Client: How can a binder grip a site where aromatic and aliphatic side chains lie among acidic groups and polar loop backbone? My target is a DUF3293 domain-containing protein from Vibrio, and I have a 76-residue minibinder.

The target sequence is: MKIDAQLWAAYADPYFRFQSPVKCRCFAIITAWNPASVWRSNEENNRNNRQLRQDIDHNYYVDVLVGDEIFSWAEESFAVEVSLQKAVELGRKFGQNAVYYAESEELFLVSCDENETKLALGKWQLRCR

The starting design is: SAEEAVTSFRKEFIDAFKNLLLDFQARHDALGGDRAGRKALIAEAAREQEAFLEDWYRRRRELLREQGLAHLVDNQ

Consultant: It has to cover nonpolar surface while giving partners to the polar groups it takes out of water. Here two binder helices face a target helix bearing Q6, L7, A9 and A10, along with target loops bearing W39, D68 and W73. All the structures and every shift in binding are computational predictions, with no measurement to confirm them. Each trial is made from, and compared with, the best design so far, which I call the incumbent.

Client: What does F17M/R38H do to the starting design?

Consultant: It ranks far worse. At the start, binder F17 rests against target L7, and binder R38 forms a salt bridge with target E43. Methionine lacks the flat ring, and histidine is shorter than arginine and mostly neutral, so either mutation could hurt. The variant cannot be placed reliably on the target, leaving no new contacts to interpret.

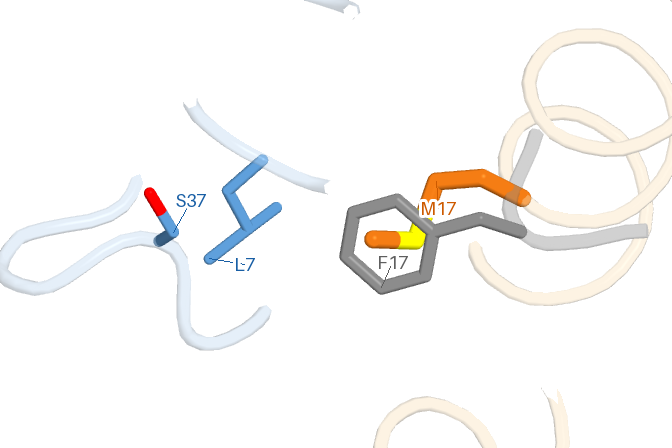
F17M is shown near target L7 and S37, with the old side chain gray, the new one orange and target residues blue. Here and below, any dashes link polar atoms that lie close in one sampled model; some don't hold up in repeat predictions, and the text doesn't count them.

Client: How about F13E?

Consultant: That ranks worse. Binder F13, in the first helix, lies against target Q6 and L7, whereas glutamate finds no lasting partner. A charged group probably suits this patch poorly. Further along, the salt bridge from binder K18 to target D68 disappears, although binder Y57 gains contact with target Q6.

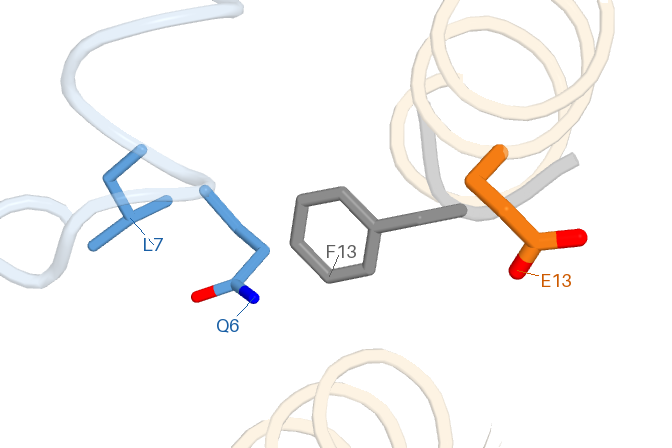
F13E is shown beside target Q6 and L7.

Client: What happens with L21F?

Consultant: The design ranks far better and becomes the incumbent. Leucine at this first-helix position touches target W39 and W73. Phenylalanine keeps both and also reaches target N34 and V38, suggesting that its broad ring fills the space among these loops more completely.

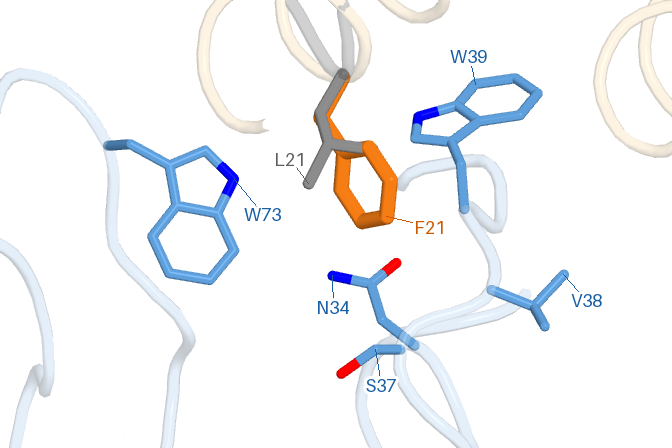
L21F is shown among target N34, S37, V38, W39 and W73.

Client: And F24I/Q25R on top of that?

Consultant: The pair ranks far worse. Isoleucine still meets target W39, as binder F24 does. However, binder Q25 hydrogen-bonds to the backbone of target N42, while arginine only grazes target W39 and S72. Binder H28 also loses target S41, and binder A45 loses W39. The fit around this loop seems disturbed, though neither mutation can be blamed alone.

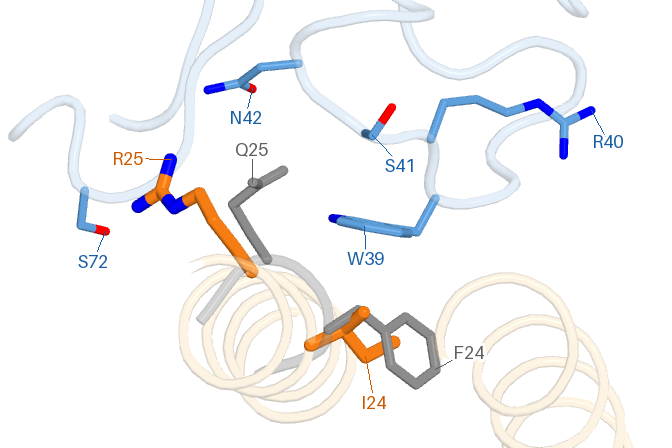
F24I/Q25R is shown with target W39, R40, S41, N42 and S72.

Client: Where does R60Y land?

Consultant: It ranks about the same, so the incumbent stays. Both arginine and tyrosine at this second-helix position lean on target Q6. Nearby, binder Y57 gives up its hydrogen bond and packing with target D4, at no evident net cost.

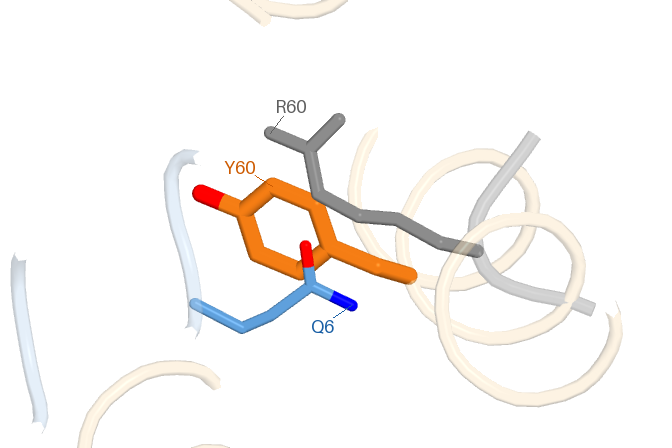
R60Y is shown next to target Q6.

Client: What about F13I?

Consultant: This one ranks worse. Isoleucine keeps the contact with target Q6 but misses L7. Binder I14 picks up target A9, while binder F17 loses target S37. Taken with F13E, this suggests that position 13 benefits from the reach of phenylalanine, and that being nonpolar is not enough.

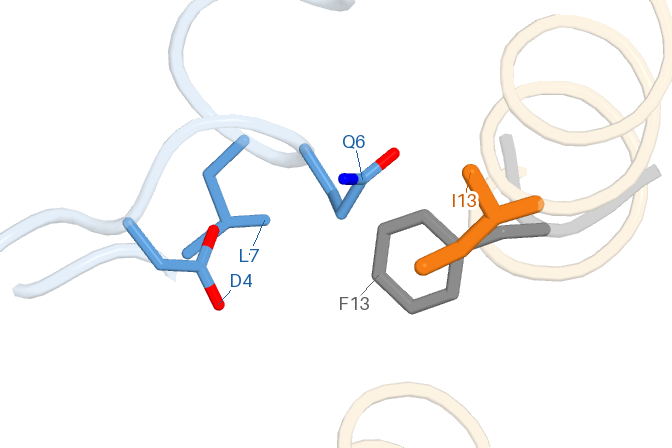
F13I is shown with target D4, Q6 and L7.

Client: How does F21V/L22A fare?

Consultant: It ranks far worse, and the predictions settle on no dependable arrangement of the complex. In the incumbent, binder F21 touches target N34, V38, W39 and W73, and binder L22 also covers W73. Shrinking both plausibly strips too much nonpolar surface from around the tryptophans.

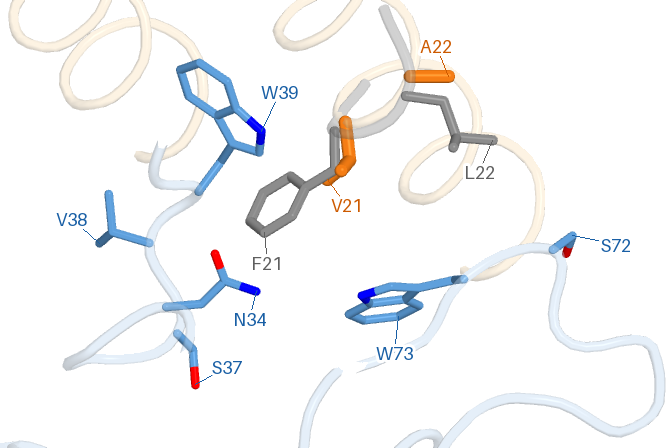
F21V/L22A is shown with target N34, S37, V38, W39, S72 and W73.

Client: What comes of R10L?

Consultant: It ranks better and is carried forward with L21F. Binder R10, in the first helix, hydrogen-bonds to target Q6 and touches Q6 and A9. Leucine retains only A9, so the contacts do not explain the gain. Perhaps a compact nonpolar side chain sits more easily against alanine than a flexible, charged one.

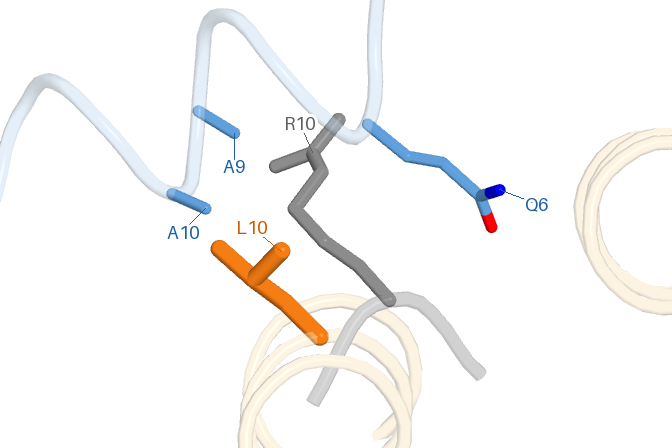
R10L is shown facing target Q6, A9 and A10.

Client: And R38M/Q76M?

Consultant: Together they rank worse. Methionine at binder position 38 gives up the salt bridge to target E43 and makes no stable contact instead. Binder position 76, at the end of the chain, has no persistent partner before or after. The lost charge pair is the likelier cause, but the trial does not separate the two.

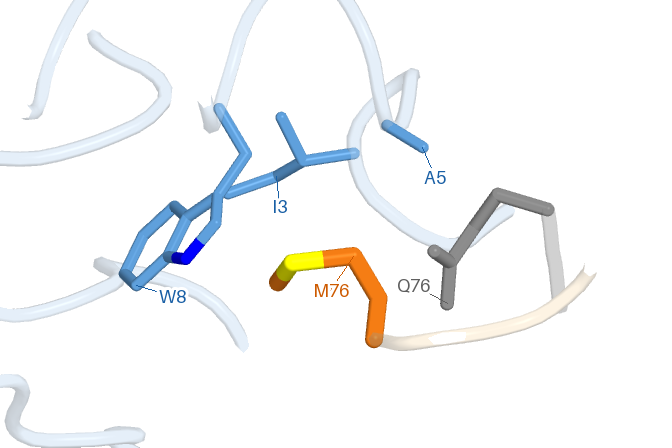
Q76M is shown with target I3, A5 and W8, with the old binder overlaid on the new pose.

Client: What is the result for I14Y/H28G?

Consultant: That variant ranks far worse. Tyrosine keeps the contact of binder I14 with target A10 and adds packing and a backbone hydrogen bond at target D68. Glycine loses the contacts of binder H28 with target W39 and S41, though binder L41 now meets W39. Glycine may also weaken the first helix, but a cost from the bulky tyrosine cannot be excluded.

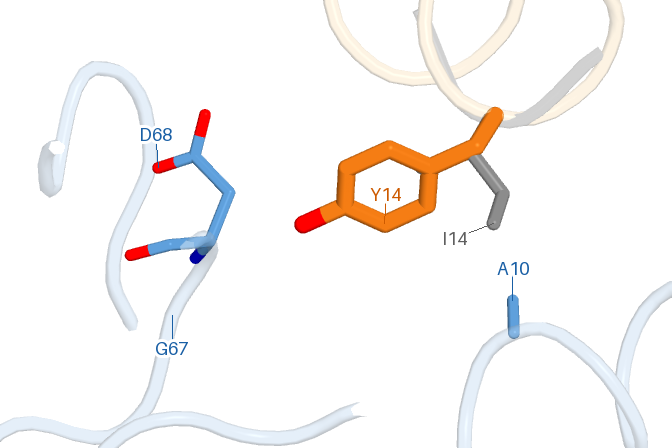
I14Y is shown near target A10, G67 and D68.

Client: What if position 21 goes back, with F21L?

Consultant: The reversal ranks worse. Leucine holds on to target W39 and W73 but no longer reaches N34 or V38. This mirrors the earlier trial and supports the idea that the ring's extra coverage matters.

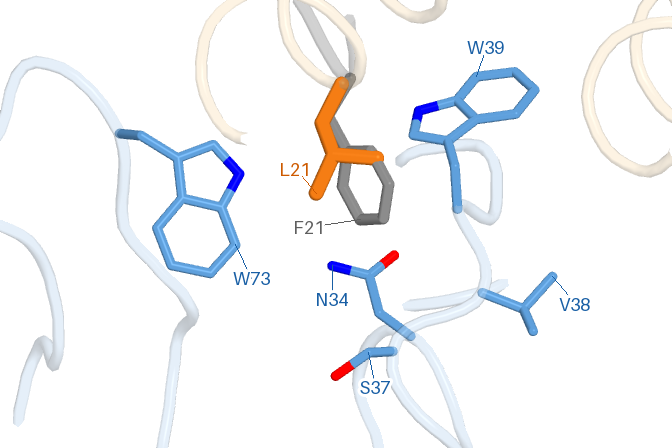
F21L is shown among target N34, S37, V38, W39 and W73.

Client: How does Q49L turn out?

Consultant: It ranks far worse. From the second helix, binder Q49 hydrogen-bonds to the backbone of target S37 and W39. Leucine is similar in size but has no amide, so it probably leaves those backbone groups without partners. Its own contacts are unknown, because the modelled placement is too uncertain.

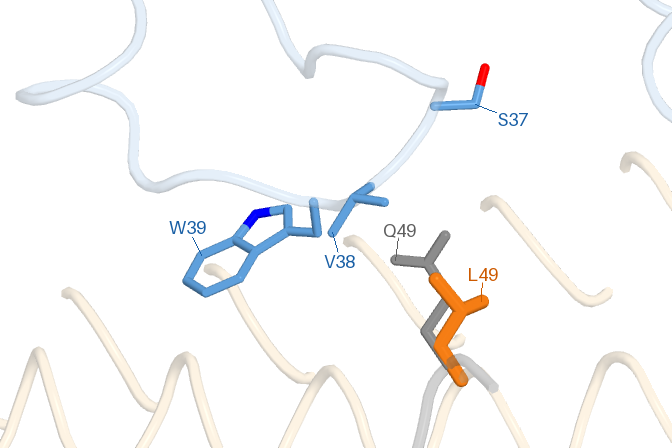
Q49L is shown by target S37, V38 and W39, with the variant overlaid on the earlier design's pose.

Client: And Q25N?

Consultant: Asparagine ranks far worse. Binder Q25 lies against target N42 and bonds to its backbone, whereas asparagine hydrogen-bonds to target W39 instead. Binder L22 also loses target W73. The amide is the same but its tether is a carbon shorter, so reach appears to matter as well as chemistry.

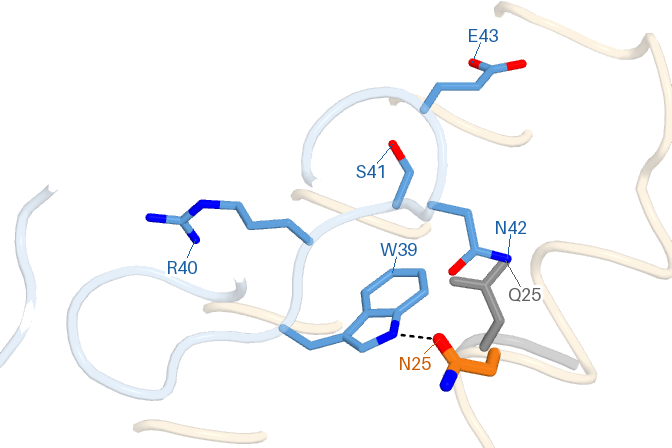
Q25N is shown with target W39, R40, S41, N42 and E43.

Client: What does F21V do by itself?

Consultant: Alone, it ranks far worse. Of the ring's target partners, valine keeps only W39. Other contacts go too: binder F17 with target S37, binder L22 with target W73, and the bond from binder Q25 to the target N42 backbone. Phenylalanine, leucine and valine thus rank in order of size, as expected if this space needs filling.

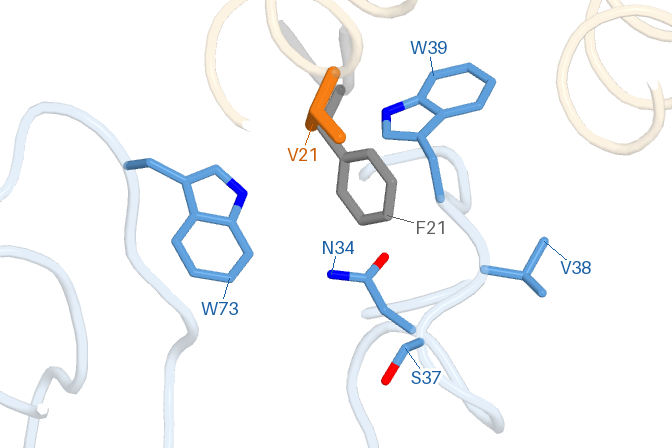
F21V is shown among target N34, S37, V38, W39 and W73.

Client: How about Q49I?

Consultant: It ranks far worse, with no trustworthy model of the bound state. Like leucine, isoleucine cannot replace the glutamine's hydrogen bonds to the backbone of target S37 and W39. Two differently shaped nonpolar residues giving the same outcome point to the missing amide.

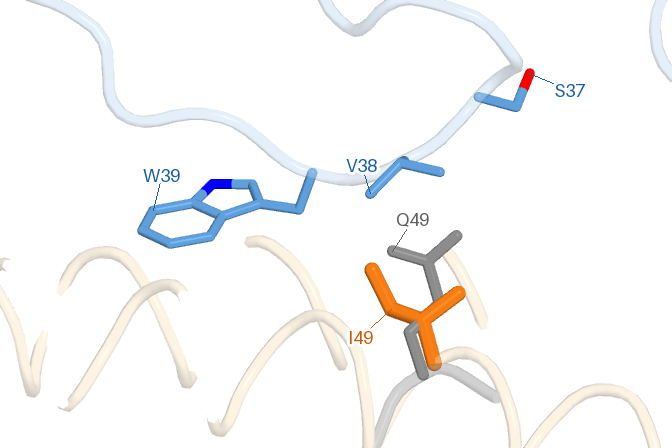
Q49I is shown by target S37, V38 and W39, with the variant overlaid on the earlier design's pose.

Client: What follows from K18V?

Consultant: The design ranks far worse. Binder K18, in the first helix, pairs with the charge of target D68, hydrogen-bonds to S72 and lies along W73. Valine has neither the amine nor the long chain for those roles. No reliable complex emerges, so it is unclear which loss matters most.

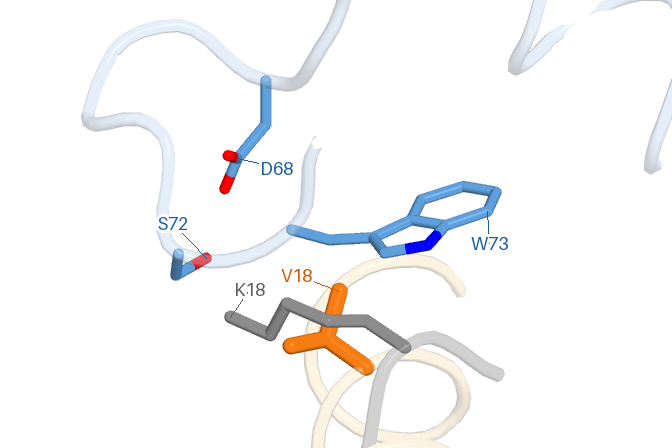
K18V is shown with target D68, S72 and W73.

Client: And L53M/Y57R?

Consultant: This pair ranks better and joins the incumbent. In the second helix, binder L53 only brushes target Q6, while methionine settles against target D4 and L7. Binder Y57 rests on D4, while arginine forms a salt bridge with it. Closer packing and charge pairing are both plausible contributors, and neither is tested separately.

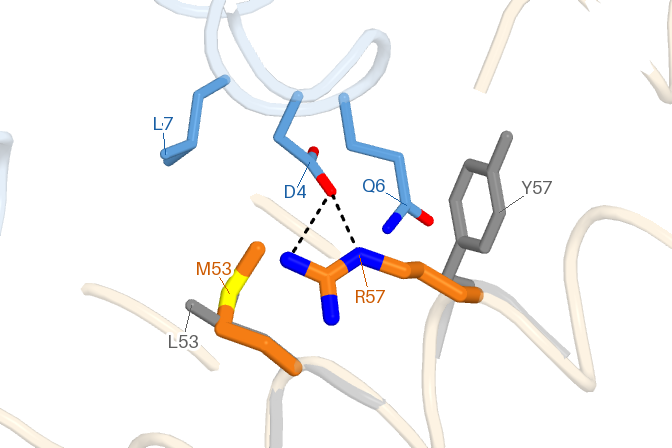
L53M/Y57R is shown facing target D4, Q6 and L7.

Client: What does I42V change?

Consultant: The ranking is essentially unchanged, and the incumbent keeps isoleucine. Binder I42, in the second helix, sits against target W39, which the shorter valine only skims. The salt bridge from binder K18 to target D68 also drops out, hinting that the lysine's value goes beyond that charge pair.

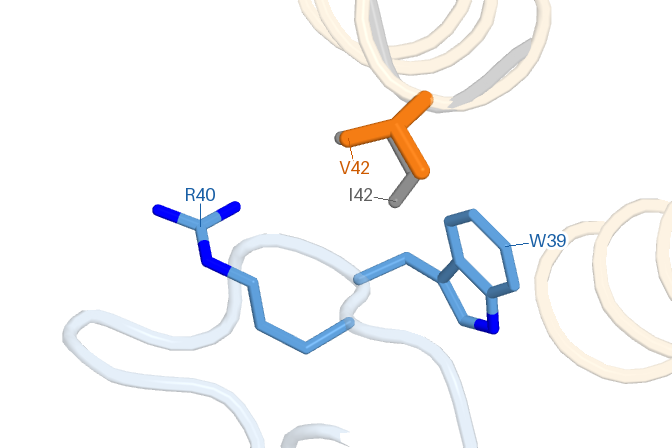
I42V is shown beside target W39 and R40.

Client: Which design is best overall?

Consultant: The one carrying R10L/L21F/L53M/Y57R. It ranks far better than the start, and its interface is predicted with confidence.

Its sequence is: SAEEAVTSFLKEFIDAFKNLFLDFQARHDALGGDRAGRKALIAEAAREQEAFMEDWRRRRRELLREQGLAHLVDNQ

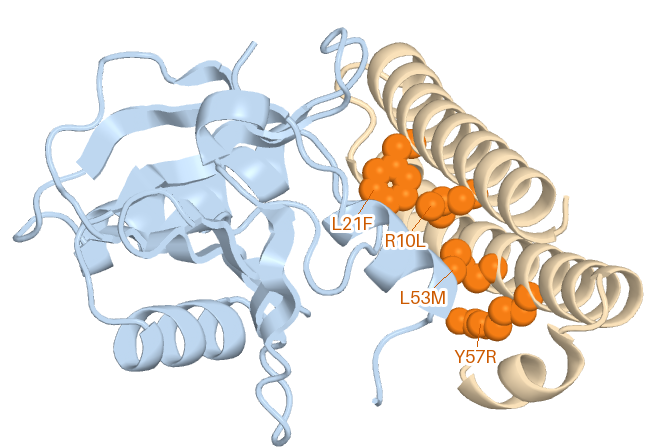
The whole final complex is shown with the target pale blue, the binder pale orange and the side chains of R10L/L21F/L53M/Y57R as orange spheres.

Client: So what does this target want from a binder?

Consultant: The predictions favor a well-filled nonpolar interface with precisely placed polar groups. At binder position 21 they prefer phenylalanine, spanning target N34, V38, W39 and W73, and at binder position 13 another phenylalanine, covering target Q6 and L7. They favor glutamines at binder positions 25 and 49 to hydrogen-bond with the target backbone, and a long, positive lysine at 18 to meet target D68, S72 and W73.

Toward the target's N-terminal end, leucine is preferred to arginine at binder position 10, and binder M53 and R57 are favored as a pair around target D4 and L7. Binder F17, L22, F24, H28 and R38 are sensible to keep, though the evidence comes only from double mutations. Binder positions 42 and 60 tolerate the replacements tried.

For predicted binding, avoid shrinking the rings at 13 and 21, putting an acid at 13, shortening Q25, or trading Q49 or K18 for a branched nonpolar residue.